The target is ferrous iron transport protein A from an Actinomycetota bacterium.

Target sequence: MDLSGTVKNTEEIEEKTVNPGDNKNISAHDTDKHENLKIIIPLAHTKQGKKYRIENINGGHCMNLRLNSLGIVPGDIVKVIYQGYGGPMTLAVKGAKIALGRGIAHKIEVSEQNF

Starting antibody Fv, numbered sequentially along each chain: VH: QVQLVQSGAEVKKPGSSVKVSCKASGYSFTRHDIHWVRQAPGQGLEWIGYILILPGQAEYNQNFKDKATITADESTNTAYMELSSLRSEDTAFYFCARIELPDDYWGQGTTVTVSS VL: DIQLTQSPSSLSASVGDRVTMSCKSSQSLILPFFGINELAWYQQKPGKAPKLLIYWGDNLESGVPSRFSGSGSGTDFTLTISSLQPEDIATYYCHQDYSYDTFGGGTKLEIK

Modelled complex:
Amino acid sequence: MDLSGTVKNTEEIEEKTVNPGDNKNISAHDTDKHENLKIIIPLAHTKQGKKYRIENINGGHCMNLRLNSLGIVPGDIVKVIYQGYGGPMTLAVKGAKIALGRGIAHKIEVSEQNF
Amino acid sequence: QVQLVQSGAEVKKPGSSVKVSCKASGYSFTRHDIHWVRQAPGQGLEWIGYILILPGQAEYNQNFKDKATITADESTNTAYMELSSLRSEDTAFYFCARIELPDDYWGQGTTVTVSS
Amino acid sequence: DIQLTQSPSSLSASVGDRVTMSCKSSQSLILPFFGINELAWYQQKPGKAPKLLIYWGDNLESGVPSRFSGSGSGTDFTLTISSLQPEDIATYYCHQDYSYDTFGGGTKLEIK
């Protein structure tokens, strides 16, 4: 191992409850009875240095098309390069760095990639 | 729907402090930010700062970082702004707002009057 | 700090006139390769909270009359009212949320 949710359909709400994938070893002897739950947060609230999966983009048609053309697409992984919470944040997306203002970063919902 | 309801008017003496509340309803409080904006009589809008509720991080206009303290209480869905060492020039109308454009919601405003 | 400079500070026009007002930013509000300007226009009437008119430079907010439009990019932005109406008496503010929100000083619009 060196080298383990359900996403809410109406995306605009996250009512999440957290759980799963921590190497809990269930090891082996237990059947896999836990469901992994995704914690979905705004990109604006993410932490510097971590990776996230894009879950939803709530920007309307034009914004969504523009973000998609830059590689910000549901299902893709991004890395937060800079997050200071006062100014624009910086993402690494498919090898390129993209700066997003705070308002736009709120329209992108993501889940943690620690599992 | 989304509502931001602020505490009532305050009259304060110079040198004291005031804490204005902003109770949010109709949305998931922790997934959004709360901004504070003031408007002195006859003057323009002035951004004070905001708090990102989930991280618990507040960021300030440089001019207010020694004047304002912004906090939030997730258990009551309420944001607060405290102004310290009040002076007469702090007399103003104070708004809380959720500014996550195009989503834009404002409280009704709170008058703070600083007079001897 | 991003400074927003609005001009003129006050403006008087007649009903039916085309009205324009300017907002200039001390640095670019457009993200590289993104093409969205993080600039908004607000209308404020006395005793009321500001009301969003335009977001991202040129997008009309829902419920706002189509006589309002925004234009410009980068550092220079314009709000236009194509045919001024009596209810448009207000002060207009530009706003940026690219970095540490800032409002312009406002343009007070009066009708002759």
């Amino acid at each position: 191992m060196d080298l383990s949710g359900t996403v809410k359909n109406t995306e605009e709400i996250e009512e999440k409850t957290v759980n799963p994938g921590d190497n809990k070893n269930i090891s082996a002897h237990d059947t896999d009875k836990h469901e992994n739950l995704k914690i979905i947060i705004p990109l604006a609230h993410t932490k510097q240095g971590k990776k996230y999966r894009i879950e939803n983009i709530n920007g309307g048609h034009c914004m969504n098309l523009r973000l998609n053309s830059l590689g910000i697409v549901p299902g893709d992984i991004v890395k937060v390069i800079y997050q200071g919470y006062g100014g624009p944040m910086t993402l690494a997306v498919k090898g390129a760095k993209i700066a997003l203002g705070r308002g736009i970063a709120h329209k992108i919902e993501v889940s943690e990639q620690n599992f | 729907q989304v509502q931001l309801v602020q505490s009532g008017a305050e009259v304060k003496k110079p040198g004291s402090s005031v804490k204005v509340s902003c109770k949010a309803s109709g949305y998931s409080f922790t997934r959004h930010d709360i901004h504070w904006v003031r408007q002195a009589p006859g003057q323009g809008l002035e951004w004070i700062g905001y708090i990102l509720i989930l991280p618990g991080q507040a960021e300030y206009n440089q001019n207010f970082k020694d004047k304002a303290t912004i906090t939030a209480d997730e258990s009551t869905n309420t944001a607060y702004m405290e102004l310290s060492s009040l002076r007469s020039e702090d007399t103003a109308f104070y708004f809380c707002a959720r500014i996550e454009l195009p989503d834009d919601y404002w409280g009704q405003g709170t008058t703070v009057t600083v007079s001897s | 700090d991003i400074q927003l400079t609005q001009s003129p500070s006050s403006l008087s026009a007649s009903v039916g006139d085309r009205v324009t007002m300017s907002c200039k930013s001390s640095q670019s509000l457009i993200l590289p390769f993104f093409g969205i300007n993080e600039l908004a226009w607000y209308q404020q009437k006395p005793g009321k909270a500001p009301k969003l008119l335009i977001y991202w430079g040129d997008n009309l907010e829902s419920g706002v009359p189509s006589r309002f439009s925004g234009s410009g990019s980068g550092t220079d932005f314009t709000l236009t009212i194509s045919s001024l109406q009596p209810e448009d008496i207000a002060t207009y503010y530009c706003h940026q949320d690219y970095s540490y929100d800032t409002f312009g000083g406002g343009t007070k619009l009066e009708i002759k």

All structures and binding effects here are computational predictions, not laboratory measurements.

The predicted outcome of heavy-chain T30S is no real change in binding. Thr30, in CDR-H1, only grazes the target's His45, and serine does likewise, so the missing methyl group seems to matter little. The pose shifts and light-chain Ile36 meets the target's Arg66, but the starting antibody remains the template.

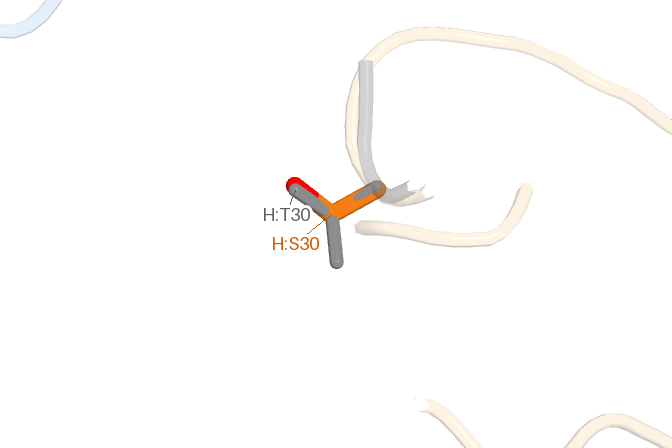
Heavy-chain T30S, with the old side chain gray and the new one orange; target residues, blue in later close-ups, are too distant to be drawn. Each close-up shows one of several predicted models, with close polar atoms joined by dashes; a bond that most other predictions lack is treated as absent in the text.

The model suggests that heavy-chain P102A leaves affinity higher than before. In CDR-H3, proline brushes the target's Lys107 and alanine brushes Lys8, so neither offers much directly. Removing the proline ring may instead let the loop settle differently. In the shifted pose, heavy-chain Leu101 gains the target's Gly103, and light-chain Leu31 gains Pro88 and Gly101, though the heavy chain loses a hydrogen bond to Lys107 and some packing on Tyr85 and Gly86. This design becomes the template.

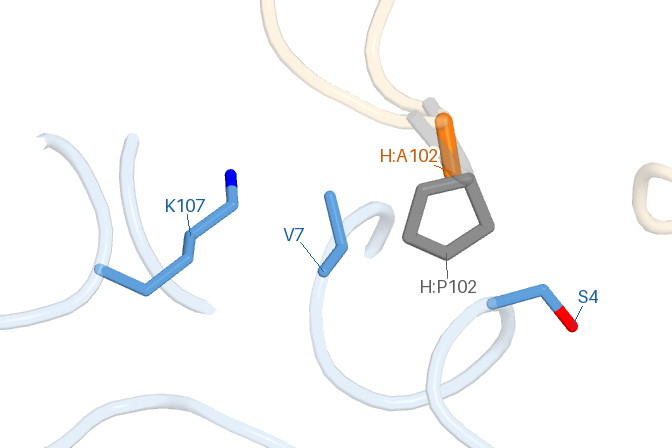
Heavy-chain P102A with the target's Ser4, Val7 and Lys107.

The interface after heavy-chain I99L and L101D with light-chain F33Q is predicted to be less stable. Position 99 makes no steady contact either way. Gln33 keeps phenylalanine's contact with the target's Ile98 and adds Leu70 and hydrogen bonds to Arg66 and Lys97. However, Asp101 loses leucine's packing on the target's Ile104, while heavy-chain Asp103 loses its salt bridge to Lys107 and Tyr50 its hydrogen bond to Arg102. A charge beside a nonpolar patch is a plausible cause, although this design cannot separate the changes. The template stays.

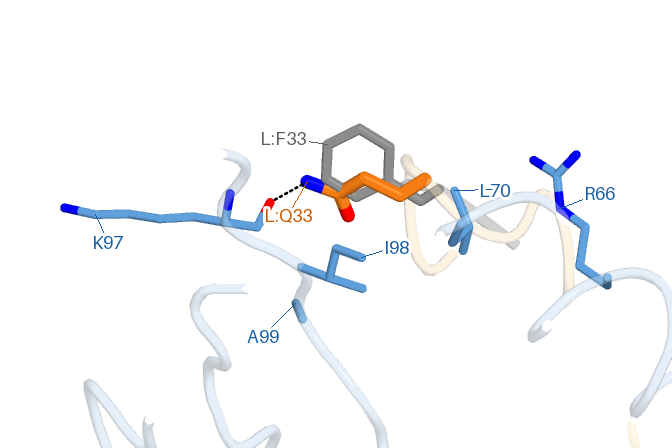
Light-chain F33Q with the target's Arg66, Leu70, Lys97, Ile98 and Ala99.

Should the binder carry light-chain F33Q and Y100G, its affinity is expected to fall. Gln33, in CDR-L1, rests on the target's Ile98 as phenylalanine does. In CDR-L3, Gly100 preserves the backbone hydrogen bond to the target's Gly86 but has no ring to lay against it. Glycine also loosens a loop, which may add to the cost. Neither change is kept.

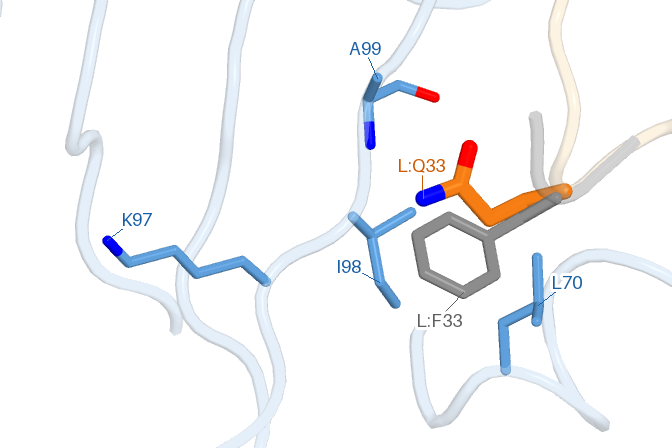
Light-chain F33Q with the target's Leu70, Lys97, Ile98 and Ala99.

Per the model, binding after heavy-chain S28T and I99L with light-chain Y100G moves sharply downward. Ser28, in CDR-H1, skims the target's Glu14, Glu15 and Val18, whereas neither Thr28 nor Leu99 has a steady partner. Gly100 again gives up the packing on the target's Gly86. The shifted pose adds backbone hydrogen bonds from Gly100 to the target's Arg102 and from heavy-chain Glu100 to Lys107, so the contacts do not explain the size of the drop. The template is unchanged.

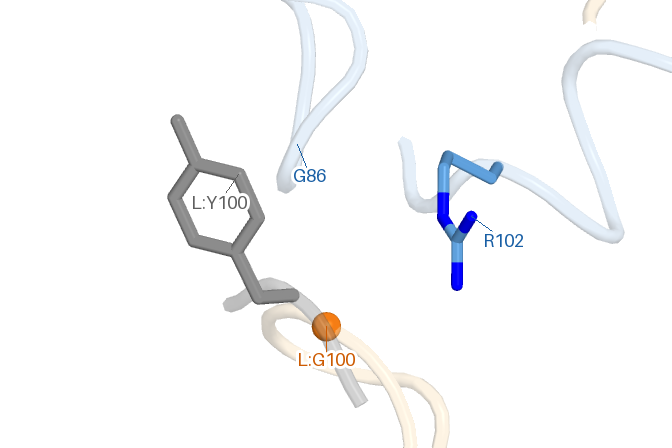
Light-chain Y100G with the target's Gly86 and Arg102.

Should heavy-chain T30S and light-chain Y100G be made, recognition of the target is predicted to deteriorate. Ser30 still just reaches the target's His45, and Gly100 holds Gly86 only through its backbone, although heavy-chain Glu59 now packs there as the pose shifts. Since T30S alone is neutral in the starting antibody, the missing tyrosine is the likelier cause. Both changes are dropped.

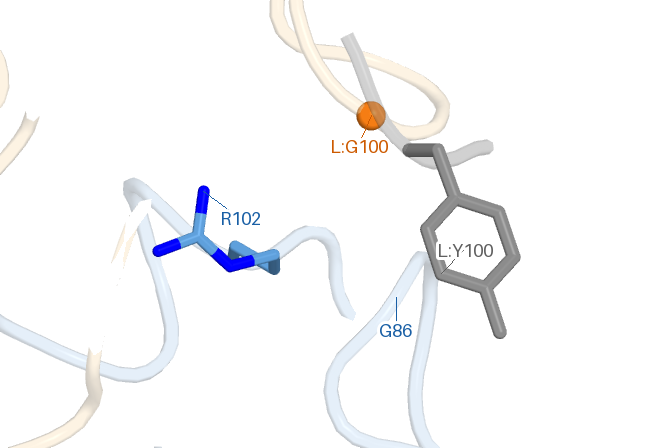
Light-chain Y100G with the target's Gly86 and Arg102.

The computed outcome of light-chain F33Q alone is essentially unchanged binding. Glutamine retains the contact with the target's Ile98, adds Leu70 and forms a backbone hydrogen bond to Arg66, perhaps offsetting the loss of the aromatic ring. The template stays, and this tolerance suggests that the earlier losses involving F33Q owe more to the accompanying changes.

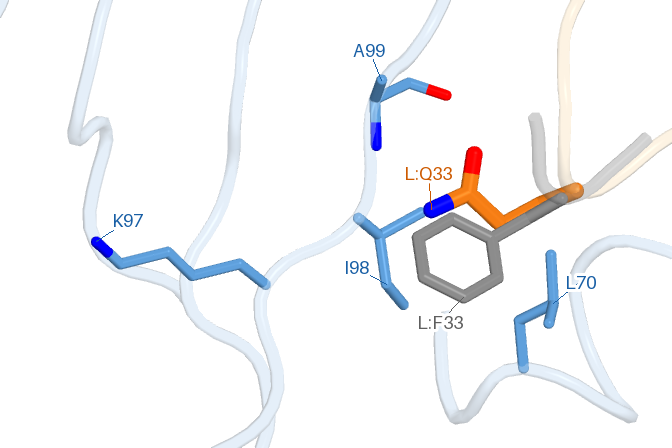
Light-chain F33Q with the target's Leu70, Lys97, Ile98 and Ala99.

The model suggests that light-chain F34L with Y100G leaves affinity far lower than before. Phe34, in CDR-L1, lies against the target's Arg66, Leu67, Leu70, Leu100 and Ile104, a largely hydrophobic patch. In a shifted pose, the smaller leucine reaches only Arg66 and Leu70, though its backbone hydrogen-bonds to Arg66. Gly100 again lacks packing on the target's Gly86. Thinning both contacts at once may explain the large loss, and the design is set aside.

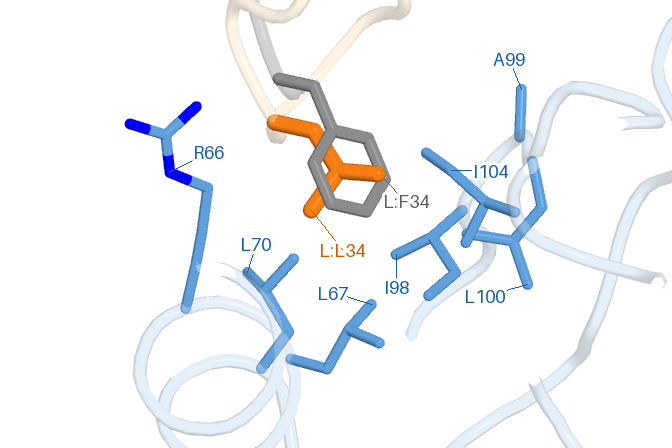
Light-chain F34L with the target's Arg66, Leu67, Leu70, Ile98, Ala99, Leu100 and Ile104.

The modelled interface after heavy-chain S28T and I99L with light-chain F33Q is plausibly more stable. Thr28 grazes the target's Glu11 in place of Glu14, Glu15 and Val18, Leu99 has no steady contact, and Gln33 trades Ile98 for Leu70. These modest differences do not explain the gain. An effect on loop shape is possible, but no single change can be credited. All three enter the template.

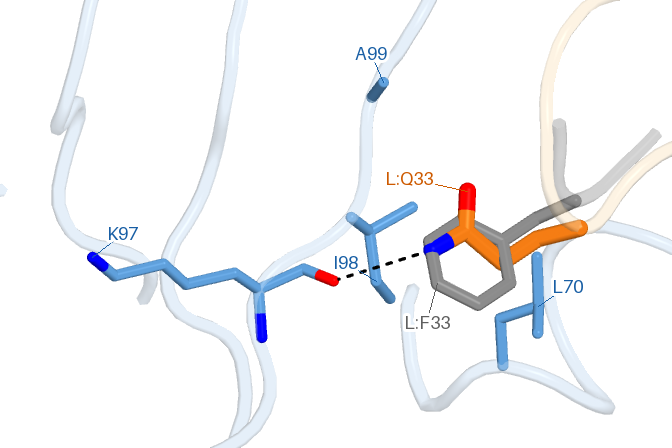
Light-chain F33Q with the target's Leu70, Lys97, Ile98 and Ala99.

Should the binder carry heavy-chain L101D, its predicted affinity will fall. Leu101 in this template packs against the target's Gly103 and Lys107, while aspartate keeps only Gly103. A nearby lysine might seem to invite an acid, but no salt bridge appears, and the short, charged side chain probably covers this helix less well. Leucine stays.

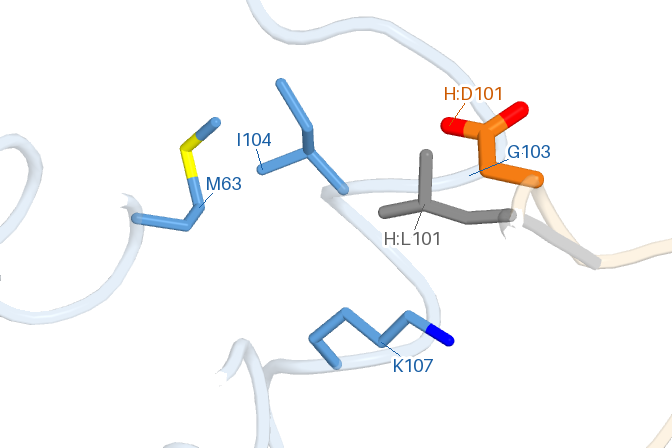
Heavy-chain L101D with the target's Met63, Gly103, Ile104 and Lys107.

Per the model, binding after heavy-chain T28S and light-chain L31V moves steeply downward. Ser28 loses threonine's faint contact with the target's Glu11. Leu31, in CDR-L1, packs on the target's Pro88 and Gly101, whereas valine only skims Ala99, Leu100, Gly101 and Ile104. The pose shifts, adding some contacts but pulling heavy-chain Glu100 off the target's His106 and light-chain Phe34 off Ile104. Valine's shorter reach is a likely cause, though the reversal at position 28 may contribute. The template is retained.

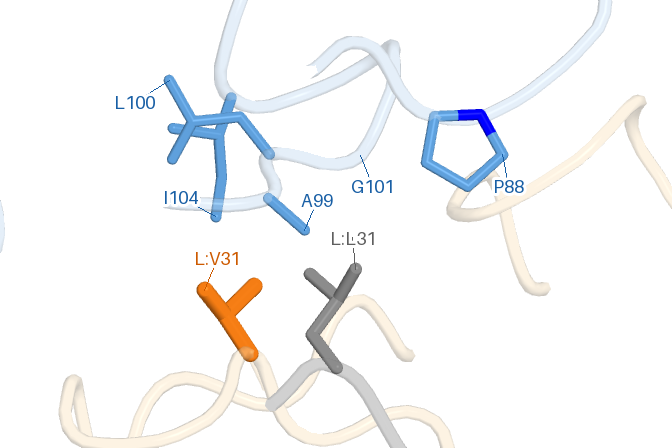
Light-chain L31V with the target's Pro88, Ala99, Leu100, Gly101 and Ile104.

Should light-chain F34L and I36Y be made, recognition of the target is expected to improve. Leu34 gives up the target's Leu100 and Ile104 but holds Arg66, Leu67 and Leu70, adding a backbone hydrogen bond to Arg66. Where Ile36 hardly reaches the target's Ile104, tyrosine packs against both it and Arg66. The ring at position 36 may cover surface that the smaller residue at 34 vacates, which would help explain why F34L fares differently here than beside Y100G. The pair enters the template together.

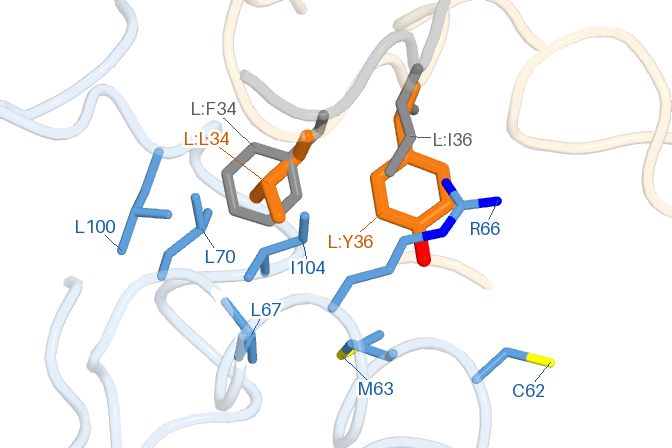
Light-chain F34L and I36Y with the target's Cys62, Met63, Arg66, Leu67, Leu70, Leu100 and Ile104.

The predicted outcome of heavy-chain Y50F and E100R with light-chain L34S is a large loss of binding. The complex cannot be placed reliably, so only the old contacts offer clues. Phenylalanine lacks the hydroxyl with which Tyr50, in CDR-H2, can bond to the backbone of the target's Tyr85. Arginine reverses the charge of Glu100, which lies against the target's His106, next to Lys107. Serine is small and polar for the patch around the target's Leu67 and Leu70. Any of these could contribute, and none is kept.

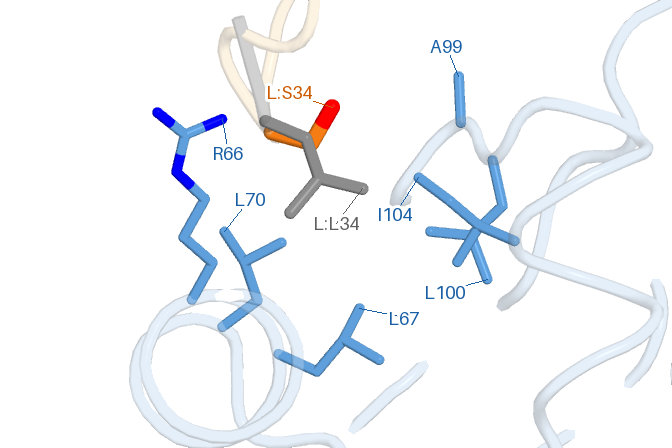
Light-chain L34S with the target's Arg66, Leu67, Leu70, Ala99, Leu100 and Ile104.

The model suggests that heavy-chain L101D, made on the current template, leaves affinity much lower than before. Leucine now spans the target's Gly103, Ile104 and Lys107, and aspartate again retains only Gly103. Heavy-chain Asp103 loses its salt bridge to the target's Lys107, and light-chain Asp97 its backbone hydrogen bond to Arg102. New CDR-L1 contacts evidently do not compensate. Leucine covers more here, which may explain the steeper penalty, and it stays.

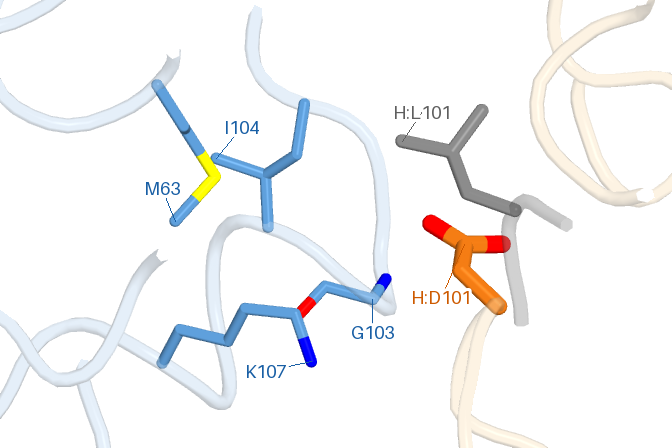
Heavy-chain L101D with the target's Met63, Gly103, Ile104 and Lys107.

The best design overall carries heavy-chain S28T, I99L and P102A with light-chain F33Q, F34L and I36Y. It is predicted to bind far better than the starting antibody, with a confidently modelled interface.

Final sequence: VH: QVQLVQSGAEVKKPGSSVKVSCKASGYTFTRHDIHWVRQAPGQGLEWIGYILILPGQAEYNQNFKDKATITADESTNTAYMELSSLRSEDTAFYFCARLELADDYWGQGTTVTVSS VL: DIQLTQSPSSLSASVGDRVTMSCKSSQSLILPQLGYNELAWYQQKPGKAPKLLIYWGDNLESGVPSRFSGSGSGTDFTLTISSLQPEDIATYYCHQDYSYDTFGGGTKLEIK

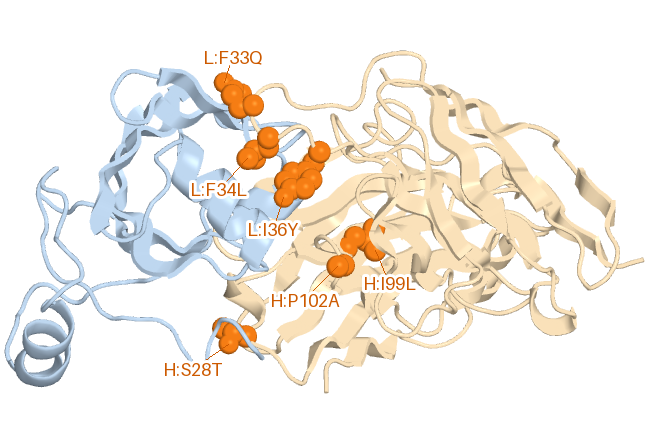
The final complex, with the target pale blue, the binder pale orange and the side chains that differ from the start as orange spheres.

For this target, the predictions favor nonpolar coverage ringed by polar anchors. Light-chain Leu34 and Tyr36 work as a pair over the target's Arg66, Leu67, Leu70 and Ile104, and heavy-chain Leu101 covers Gly103, Ile104 and Lys107. The better designs also keep leucine at light-chain 31, reaching the target's Pro88, and tyrosine at light-chain 100, against Gly86. Alanine is preferred to proline at heavy-chain 102, while heavy-chain 30 tolerates serine and light-chain 33 glutamine.

Other contacts are present in both the starting and final designs but go untested individually. Heavy-chain Arg31 and Asp103 and light-chain Asp101 form salt bridges with the target's Glu109, Lys107 and Arg102, respectively. Heavy-chain Asp33 hydrogen-bonds to the target's His45 and His106, and heavy-chain Tyr50, Leu52 and Leu54 hold the surface around His45 and Tyr85. The predictions argue most clearly against aspartate at heavy-chain 101 and, from combined changes, against glycine at light-chain 100, valine at light-chain 31, and shrinking light-chain 34 without a larger neighbor to cover the gap.